The target was an N-acetyltransferase domain-containing protein from the Terrabacteria group.

Target sequence: MRIHFVELKEPACHLVDTFNRWENDPELIPLTRPNQNQSELEKRSLMTLEDLQENLAHHYTYLIYVNEQLVGSMNYMVDPEHLYKKEPGTAWIGITIGEPEARGKGAGYKAIRFLEKQIKTKGLDRIELGVFEFNFPAQKLYKNLGYKEIGRIPDFTYWQGQMWEDIRMEKYMDEI

Starting minibinder sequence: MIRFRVYREGDYFLIKFYRRRDGDEFVYSARVPYDPSLLGKTVPVWVQFGQWFKPYPVRIVLEPR

A model of the two together, with the target as the first chain:
């Protein structure tokens, strides 16, 4: 498996189409955004080129390629208000492996390691993320990468007839 | 046009965002850790849309339960 990463700084129409496909995938929606009920799970959104431009202004964004195919993206934000621990110098991260054929093959592990190196180069001290209670593969991935649970937010998101927790995890840069 | 309502849910402010679109009301939610010093203030609340977060100015005034 050959994997490489490209920083995304400028929007493009074909990327808007790709992000819309991933963000409206019913298998990904319950994993990638909080939903308060079944009706919210069923909502679909349409990102525009202007939306992507605004998103890129707020996120340091990287495209994930496997064997020259665009398969996912990841990003970080610096010190956002939604941090569980309010320590300055913290990156909040997120990742989506949008193409199903690329999931479960170690691409996420390699991608997060690359993102950690970028965050360290930026001079930040800590990484924080959230993972939903029912997302066992992602929980295992972050544990294998050395992230530790620091808390849970109860009744955070709806899936399969009940409310689930958001598990907040962290890693300090001296561990990278 | 985006409206919001702020609730207290345990240790968090739960902010619900409402958007009308062809008669349908569309709701998104965000959580901010509870901090009583934020009451009455306007703060940026980052709302998750897929893998992205967008900031909205929100005045933190609790709704009745």
């Amino acid at each position: 498996m050959r994997i490489h990463f490209v920083e995304l700084k400028e929007p493009a129409c074909h990327l808007v189409d790709t992000f819309n496909r991933w963000e409206n995938d019913p298998e990904l929606i319950p994993l990638t955004r909080p939903n308060q009920n079944q009706s919210e799970l069923e909502k679909r959104s349409l990102m525009t080129l202007e939306d992507l431009q605004e998103n890129l202004a707020h996120h340091y964004t990287y495209l994930i390629y496997v064997n020259e195919q665009l398969v996912g993206s990841m990003n970080y934000m610096v010190d956002p208000e939604h941090l569980y621990k309010k320590e300055p110098g913290t990156a909040w991260i997120g990742i989506t492996i949008g193409e199903p054929e690329a999931r479960g093959k170690g691409a996420g592990y390699k991608a997060i390691r690359f993102l950690e190196k970028q965050i360290k180069t930026k001079g930040l001290d800590r990484i924080e993320l959230g993972v939903f209670e029912f997302n066992f593969p992602a929980q295992k991935l972050y544990k294998n990468l050395g992230y530790k649970e620091i808390g849970r937010i109860p009744d955070f998101t709806y899936w399969q007839g009940q409310m689930w927790e958001d598990i907040r995890m962290e890693k300090y840069m001296d561990e990278i | 046009m985006i409206r919001f309502r702020v609730y207290r849910e345990g240790d968090y402010f739960l902010i619900k965002f409402y958007r009308r679109r062809d008669g349908d009301e569309f709701v998104y939610s965000a959580r901010v850790p509870y901090d009583p010093s934020l009451l009455g203030k306007t703060v940026p609340v980052w709302v998750q849309f897929g893998q992205w977060f967008k900031p909205y100015p929100v005045r933190i005034v609790l709704e009745p339960r």

Every structure and outcome here reflects a computed view of the interface, not a laboratory measurement.

## Candidate 1: F53L

Predicted affinity following F53L was about the same as that of the starting design, which remained the running best. Binder Phe53, on strand 5, had packed against target Met77, His82 and Trp92 and made a backbone hydrogen bond to His59. In a different pose, leucine lay against target His58 and His59, its backbone bonded to Asn55. The new contacts may have compensated for the missing ring.

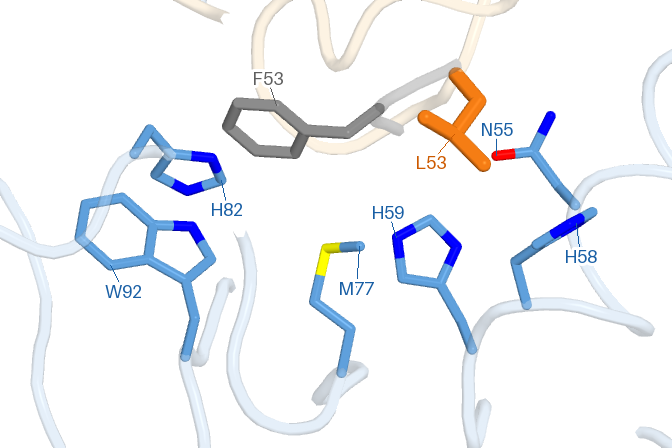
F53L, with the old side chain in gray, the new one in orange, and target Asn55, His58, His59, Met77, His82 and Trp92 in blue. These views use one predicted model apiece and draw its polar contacts as dashes; the text goes by what most predictions agree on, which may be fewer bonds.

## Candidate 2: E25A and P44R

For E25A with P44R, the computed call was weaker binding than the running best. Binder Glu25 (strand 3) had only grazed target Lys43, and binder Pro44 (strand 4) had only grazed target Glu81. The candidate could not be placed reliably, and such marginal contacts did not explain the decline.

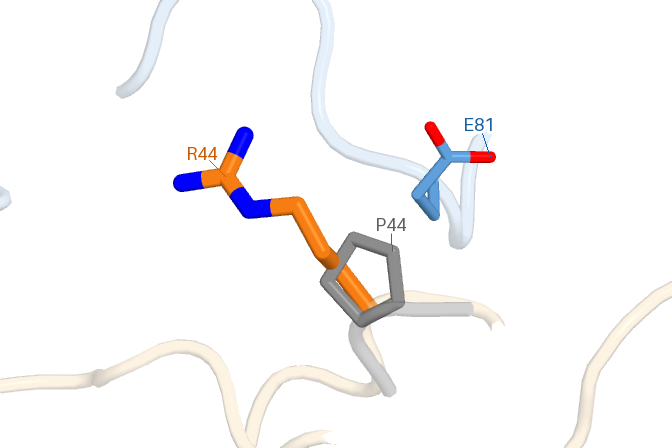
P44R near target Glu81, with the variant laid onto the earlier design's pose.

## Candidate 3: V27L and F53M

When V27L and F53M were made, predicted binding went down sharply. Binder Val27, on strand 3, had scarcely reached target Glu40, whereas binder Phe53 had been well packed. No dependable pose emerged. Losing the ring was a possible cause, but leucine had been tolerated there, so neither replacement could be blamed alone.

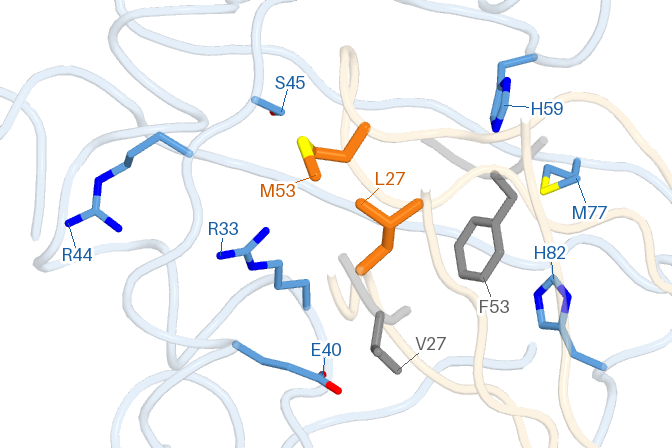
F53M and V27L laid onto the earlier design's pose, with target residues including Glu40, His59, Met77 and His82.

## Candidate 4: Y28R and F53N

The change was Y28R plus F53N, and the modelled hold on the target became far looser. Binder Tyr28, on strand 3, had made no lasting target contact, and the new pose was uncertain. A small polar asparagine probably suited target Met77 and Trp92 poorly, although the arginine could also have disturbed the binder's own sheet.

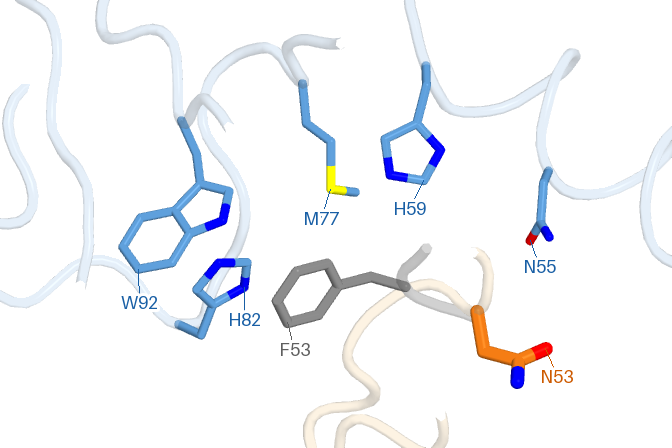
F53N with target Asn55, His59, Met77, His82 and Trp92.

## Candidate 5: W52T

The binder bearing W52T was predicted to engage the target less tightly than the running best. Binder Trp52, on strand 5, had nestled among target Phe19, Met47, Leu52, Asn55, Leu56, His59 and Thr61, with a hydrogen bond to Glu23. The threonine variant gave no trustworthy pose; its short side chain probably could not fill this largely hydrophobic pocket.

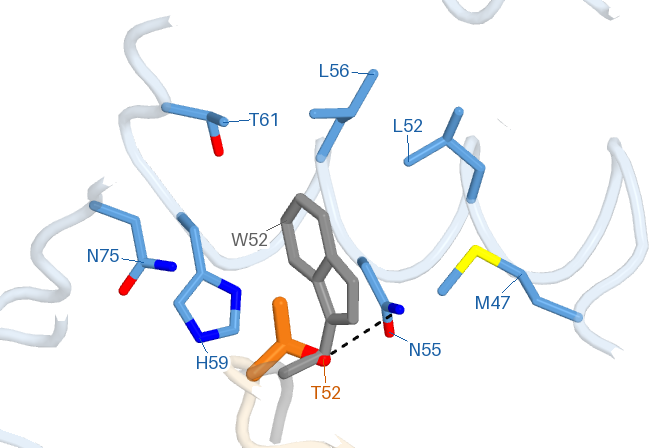
W52T among target residues including Met47, Leu52, Leu56 and His59.

## Candidate 6: F26M

Computationally, the binder carrying F26M bound favorably compared with the starting design and became the running best. On strand 3, binder Phe26 had only brushed target Lys43, while methionine packed against it. Binder Glu25 gained a backbone hydrogen bond to that lysine, binder Arg21 a salt bridge to target Asp51, and binder Lys54 contact with target Glu54. A flexible side chain may have let the strand settle closer to the target loop.

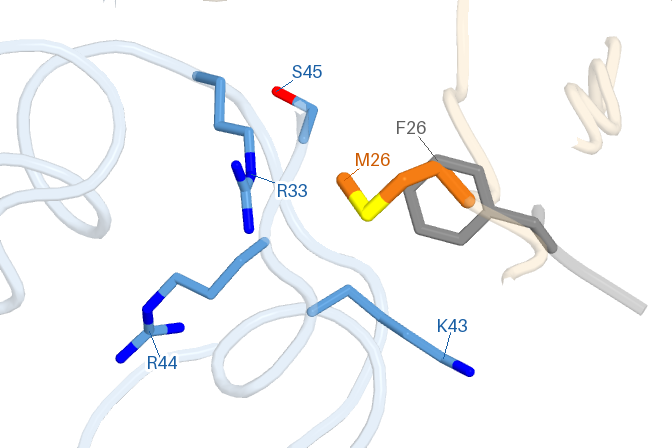
F26M with target Arg33, Lys43, Arg44 and Ser45.

## Candidate 7: M26E and S29P

Predicted affinity increased following M26E and S29P, and both were carried forward. Glutamate gave up methionine's packing on target Lys43 and found no stable partner. Proline, also on strand 3, rested against target Gln36 as serine had. Binder Val32 now met target Glu81, and binder Gln51 hydrogen-bonded to target Glu23, while the bonds just gained by binder Arg21 and Glu25 disappeared. This candidate alone could not separate the two replacements.

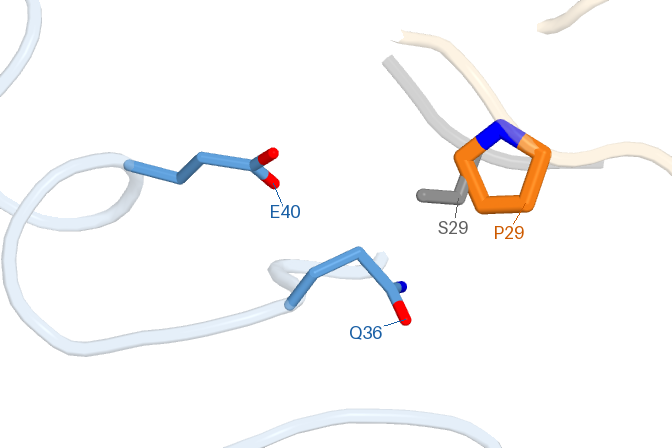
S29P with target Gln36 and Glu40.

## Candidate 8: P29S

For P29S, the computed call was weakened binding, so binder Pro29 stayed. Either residue packed against target Gln36. With serine, binder Val32 lost target Glu81, although binder Trp46 picked it up and binder Trp52 regained target Met47. Because binder Glu26 was retained, this comparison isolated a benefit from proline, perhaps through its restriction of the backbone.

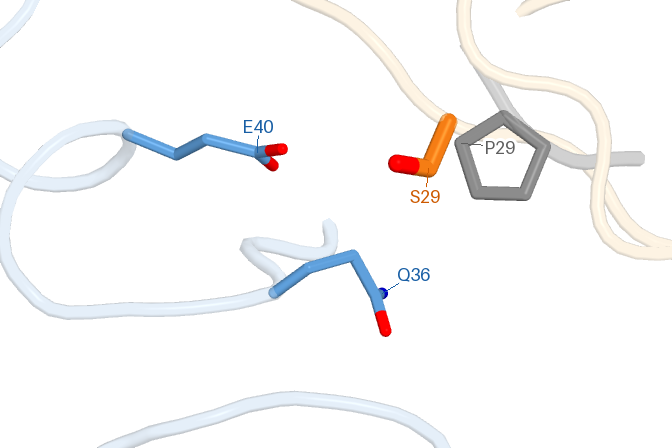
P29S beside target Gln36 and Glu40.

## Candidate 9: F49V

With F49V in the binder, predicted binding went down. At this strand 4 position, both side chains made only glancing contact with target Glu23. However, binder Gln51 lost its hydrogen bond to that glutamate, and binder Val32 lost target Glu81. The larger phenylalanine may have acted indirectly, supporting the neighboring loop.

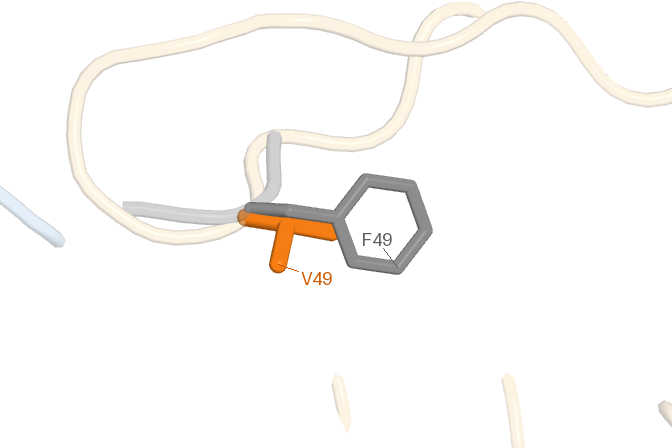
F49V, with no target residue close enough to be drawn.

## Candidate 10: W52F

The change was W52F, and the modelled hold was neither clearly tighter nor looser, so tryptophan stayed. Phenylalanine kept most of the pocket contacts and touched target Met47, but lacked the packing on Leu56 and the hydrogen bond to Glu23. Binder Gln51 also rearranged, bonding to target Glu23 through its backbone. Alongside W52T, this suggested that aromatic bulk mattered more than the indole's hydrogen bond.

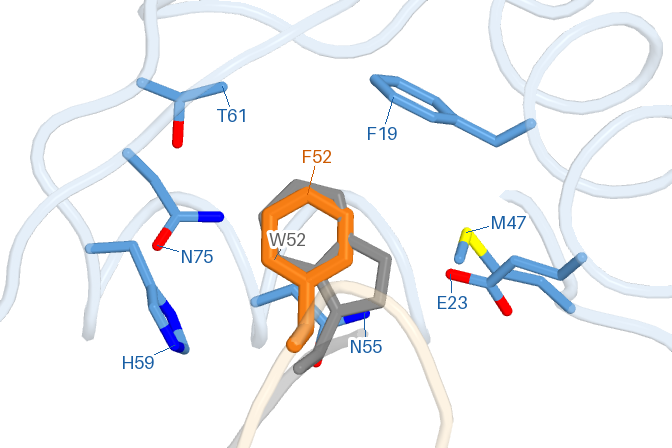
W52F among target residues including Phe19, Glu23, Met47 and His59.

## Candidate 11: D24I

The binder bearing D24I was predicted to engage the target far more tightly, and it became the running best. Binder Asp24, on strand 3, had lacked a consistent partner; isoleucine packed against target Arg44 and Leu46. Its branched hydrocarbon plausibly suited the leucine and the arginine's aliphatic stem.

The pose shifted too. Binder Leu14 and Lys16 reached target Gln36, and that lysine formed a salt bridge with target Glu40. Meanwhile, binder Pro29 left target Gln36 and binder Val32 left target Glu81.

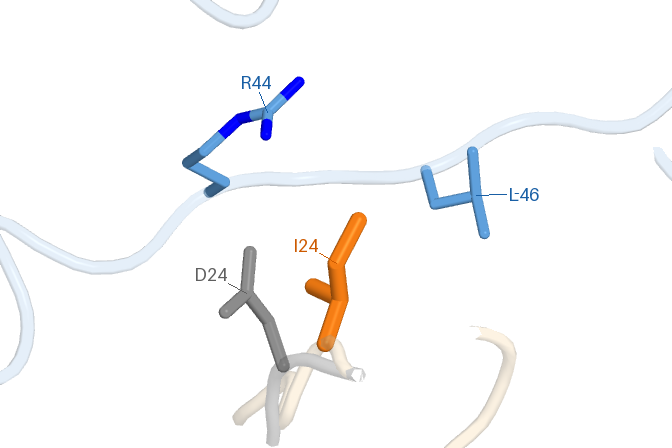
D24I with target Arg44 and Leu46, the old binder laid onto the new pose.

## Candidate 12: W46S

Computationally, the binder carrying W46S bound unfavorably compared with the running best. Binder Trp46, on strand 4, had covered target His58, Met77 and Glu81. Serine instead touched and hydrogen-bonded to target His82, while binder Ile24 came away from target Arg44 and Leu46. The new polar contact apparently could not replace a broad ring surface.

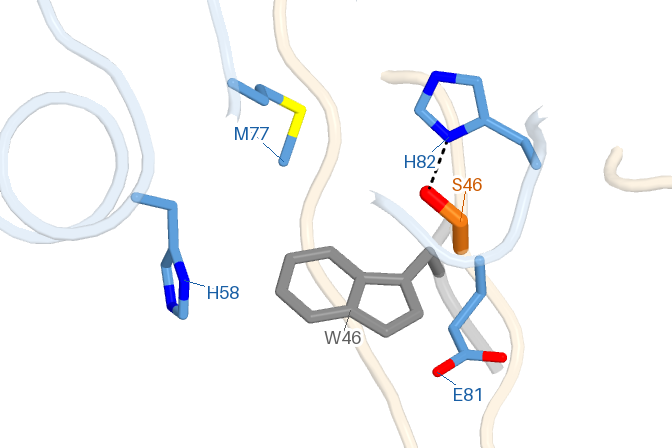
W46S with target His58, Met77, Glu81 and His82.

## Candidate 13: I24Q

Predicted affinity following I24Q decreased relative to the running best. Unlike isoleucine, glutamine held no steady contact with target Arg44, Leu46 or any other target residue. The pose shifted: binder Pro29 and Val32 recovered their earlier partners, while binder Leu14 and Lys16 lost theirs. Since neutral glutamine and charged aspartate both fell short, isoleucine's advantage probably involved nonpolar packing beyond the removal of a charge.

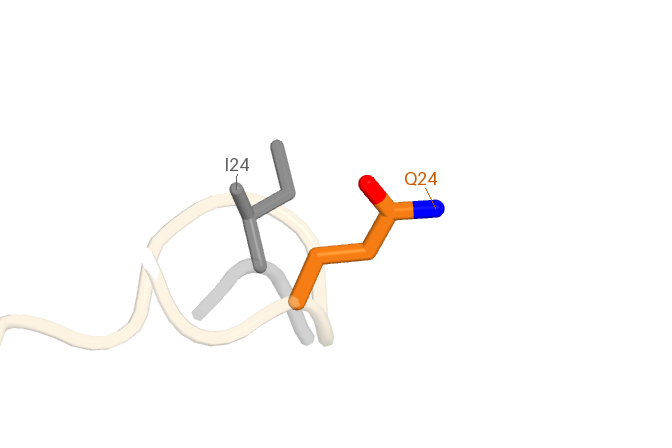
I24Q, with the old binder laid onto the new pose and no target residue near enough to be drawn.

## Candidate 14: R31L and G50Q

For R31L with G50Q, the computed call was greatly weakened binding. Binder Arg31, on strand 3, had hydrogen-bonded to the backbone of target Asp155 and Phe156; leucine kept only the packing against Phe156. Binder Gly50, in a loop, had skimmed target Thr32 and Arg33, whereas glutamine packed on target Glu23 and Arg33 and hydrogen-bonded to the latter. The lost arginine bonds, reduced loop freedom, or both may have outweighed those gains.

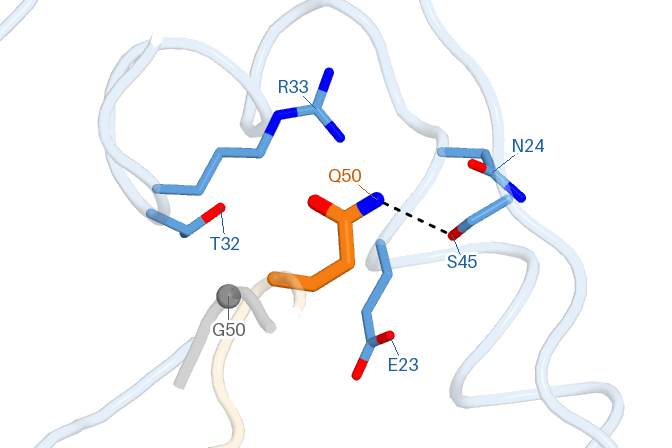
G50Q with target Glu23, Asn24, Thr32, Arg33 and Ser45.

## Candidate 15: V27R and F53S

When V27R and F53S were made, predicted binding fell steeply. In the running best, binder Val27 lay against target Glu40 and Lys43, and binder Phe53 against target Met77, His82 and Trp92. The candidate had no reliable placement. Serine's small size or arginine's length and charge could have been responsible, but their effects were not separated.

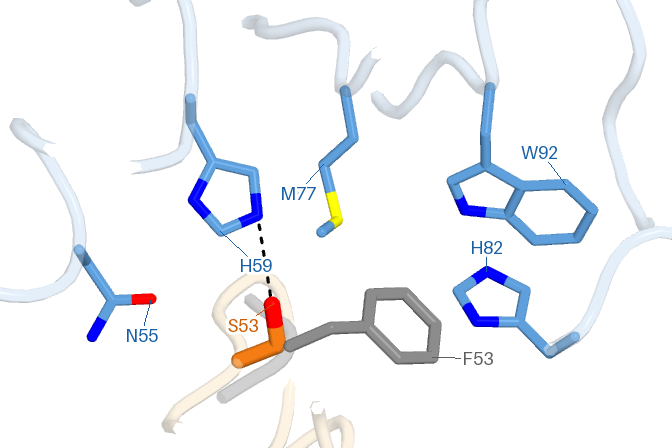
F53S with target Asn55, His59, Met77, His82 and Trp92.

## The overall best

Candidate 11 ranked best, with far better predicted binding than the start and a confidently modelled interface. It differed from the start by D24I, F26E and S29P.

Final sequence: MIRFRVYREGDYFLIKFYRRRDGIEEVYPARVPYDPSLLGKTVPVWVQFGQWFKPYPVRIVLEPR

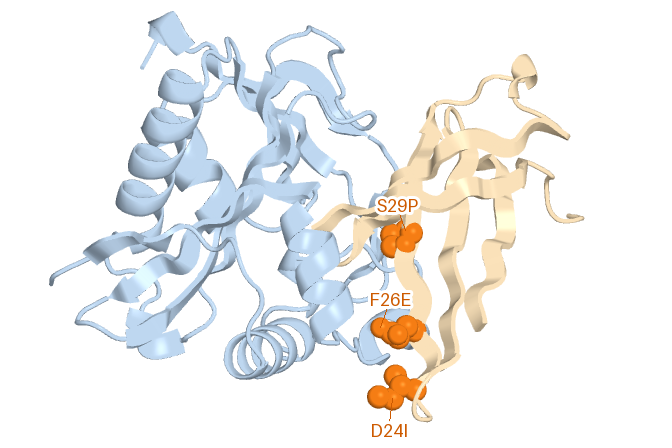
The final complex, with the target in pale blue, the binder in pale orange, and side chains differing from the start as orange spheres.

## What the predictions favored

The predictions favored large aromatic side chains on binder strands 4 and 5. Position 52 accepted tryptophan or phenylalanine in the pocket around target Phe19, Met47 and Leu52. Binder Trp46 was preferred over serine against target His58, Met77 and Glu81, and binder Phe49 over valine despite little direct contact. Binder Phe53 lay against target Met77, His82 and Trp92, with leucine comparable in another pose.

On binder strand 3, they favored a hydrophobic residue at 24, facing target Arg44 and Leu46, and proline at 29. Binder Glu26 contacted target Ser45 and Leu46 in the final pose, though its contribution was never isolated. Around these, binder Lys16, Arg21 and Lys54 paired with acidic target residues, and binder Arg31 bonded to the target backbone.

The predictions argued against small polar residues at binder positions 46 and 52, and against aspartate or glutamine at 24. They also disfavored every double replacement that removed binder Phe53, along with E25A plus P44R and R31L plus G50Q, although those warnings applied only to the pairs.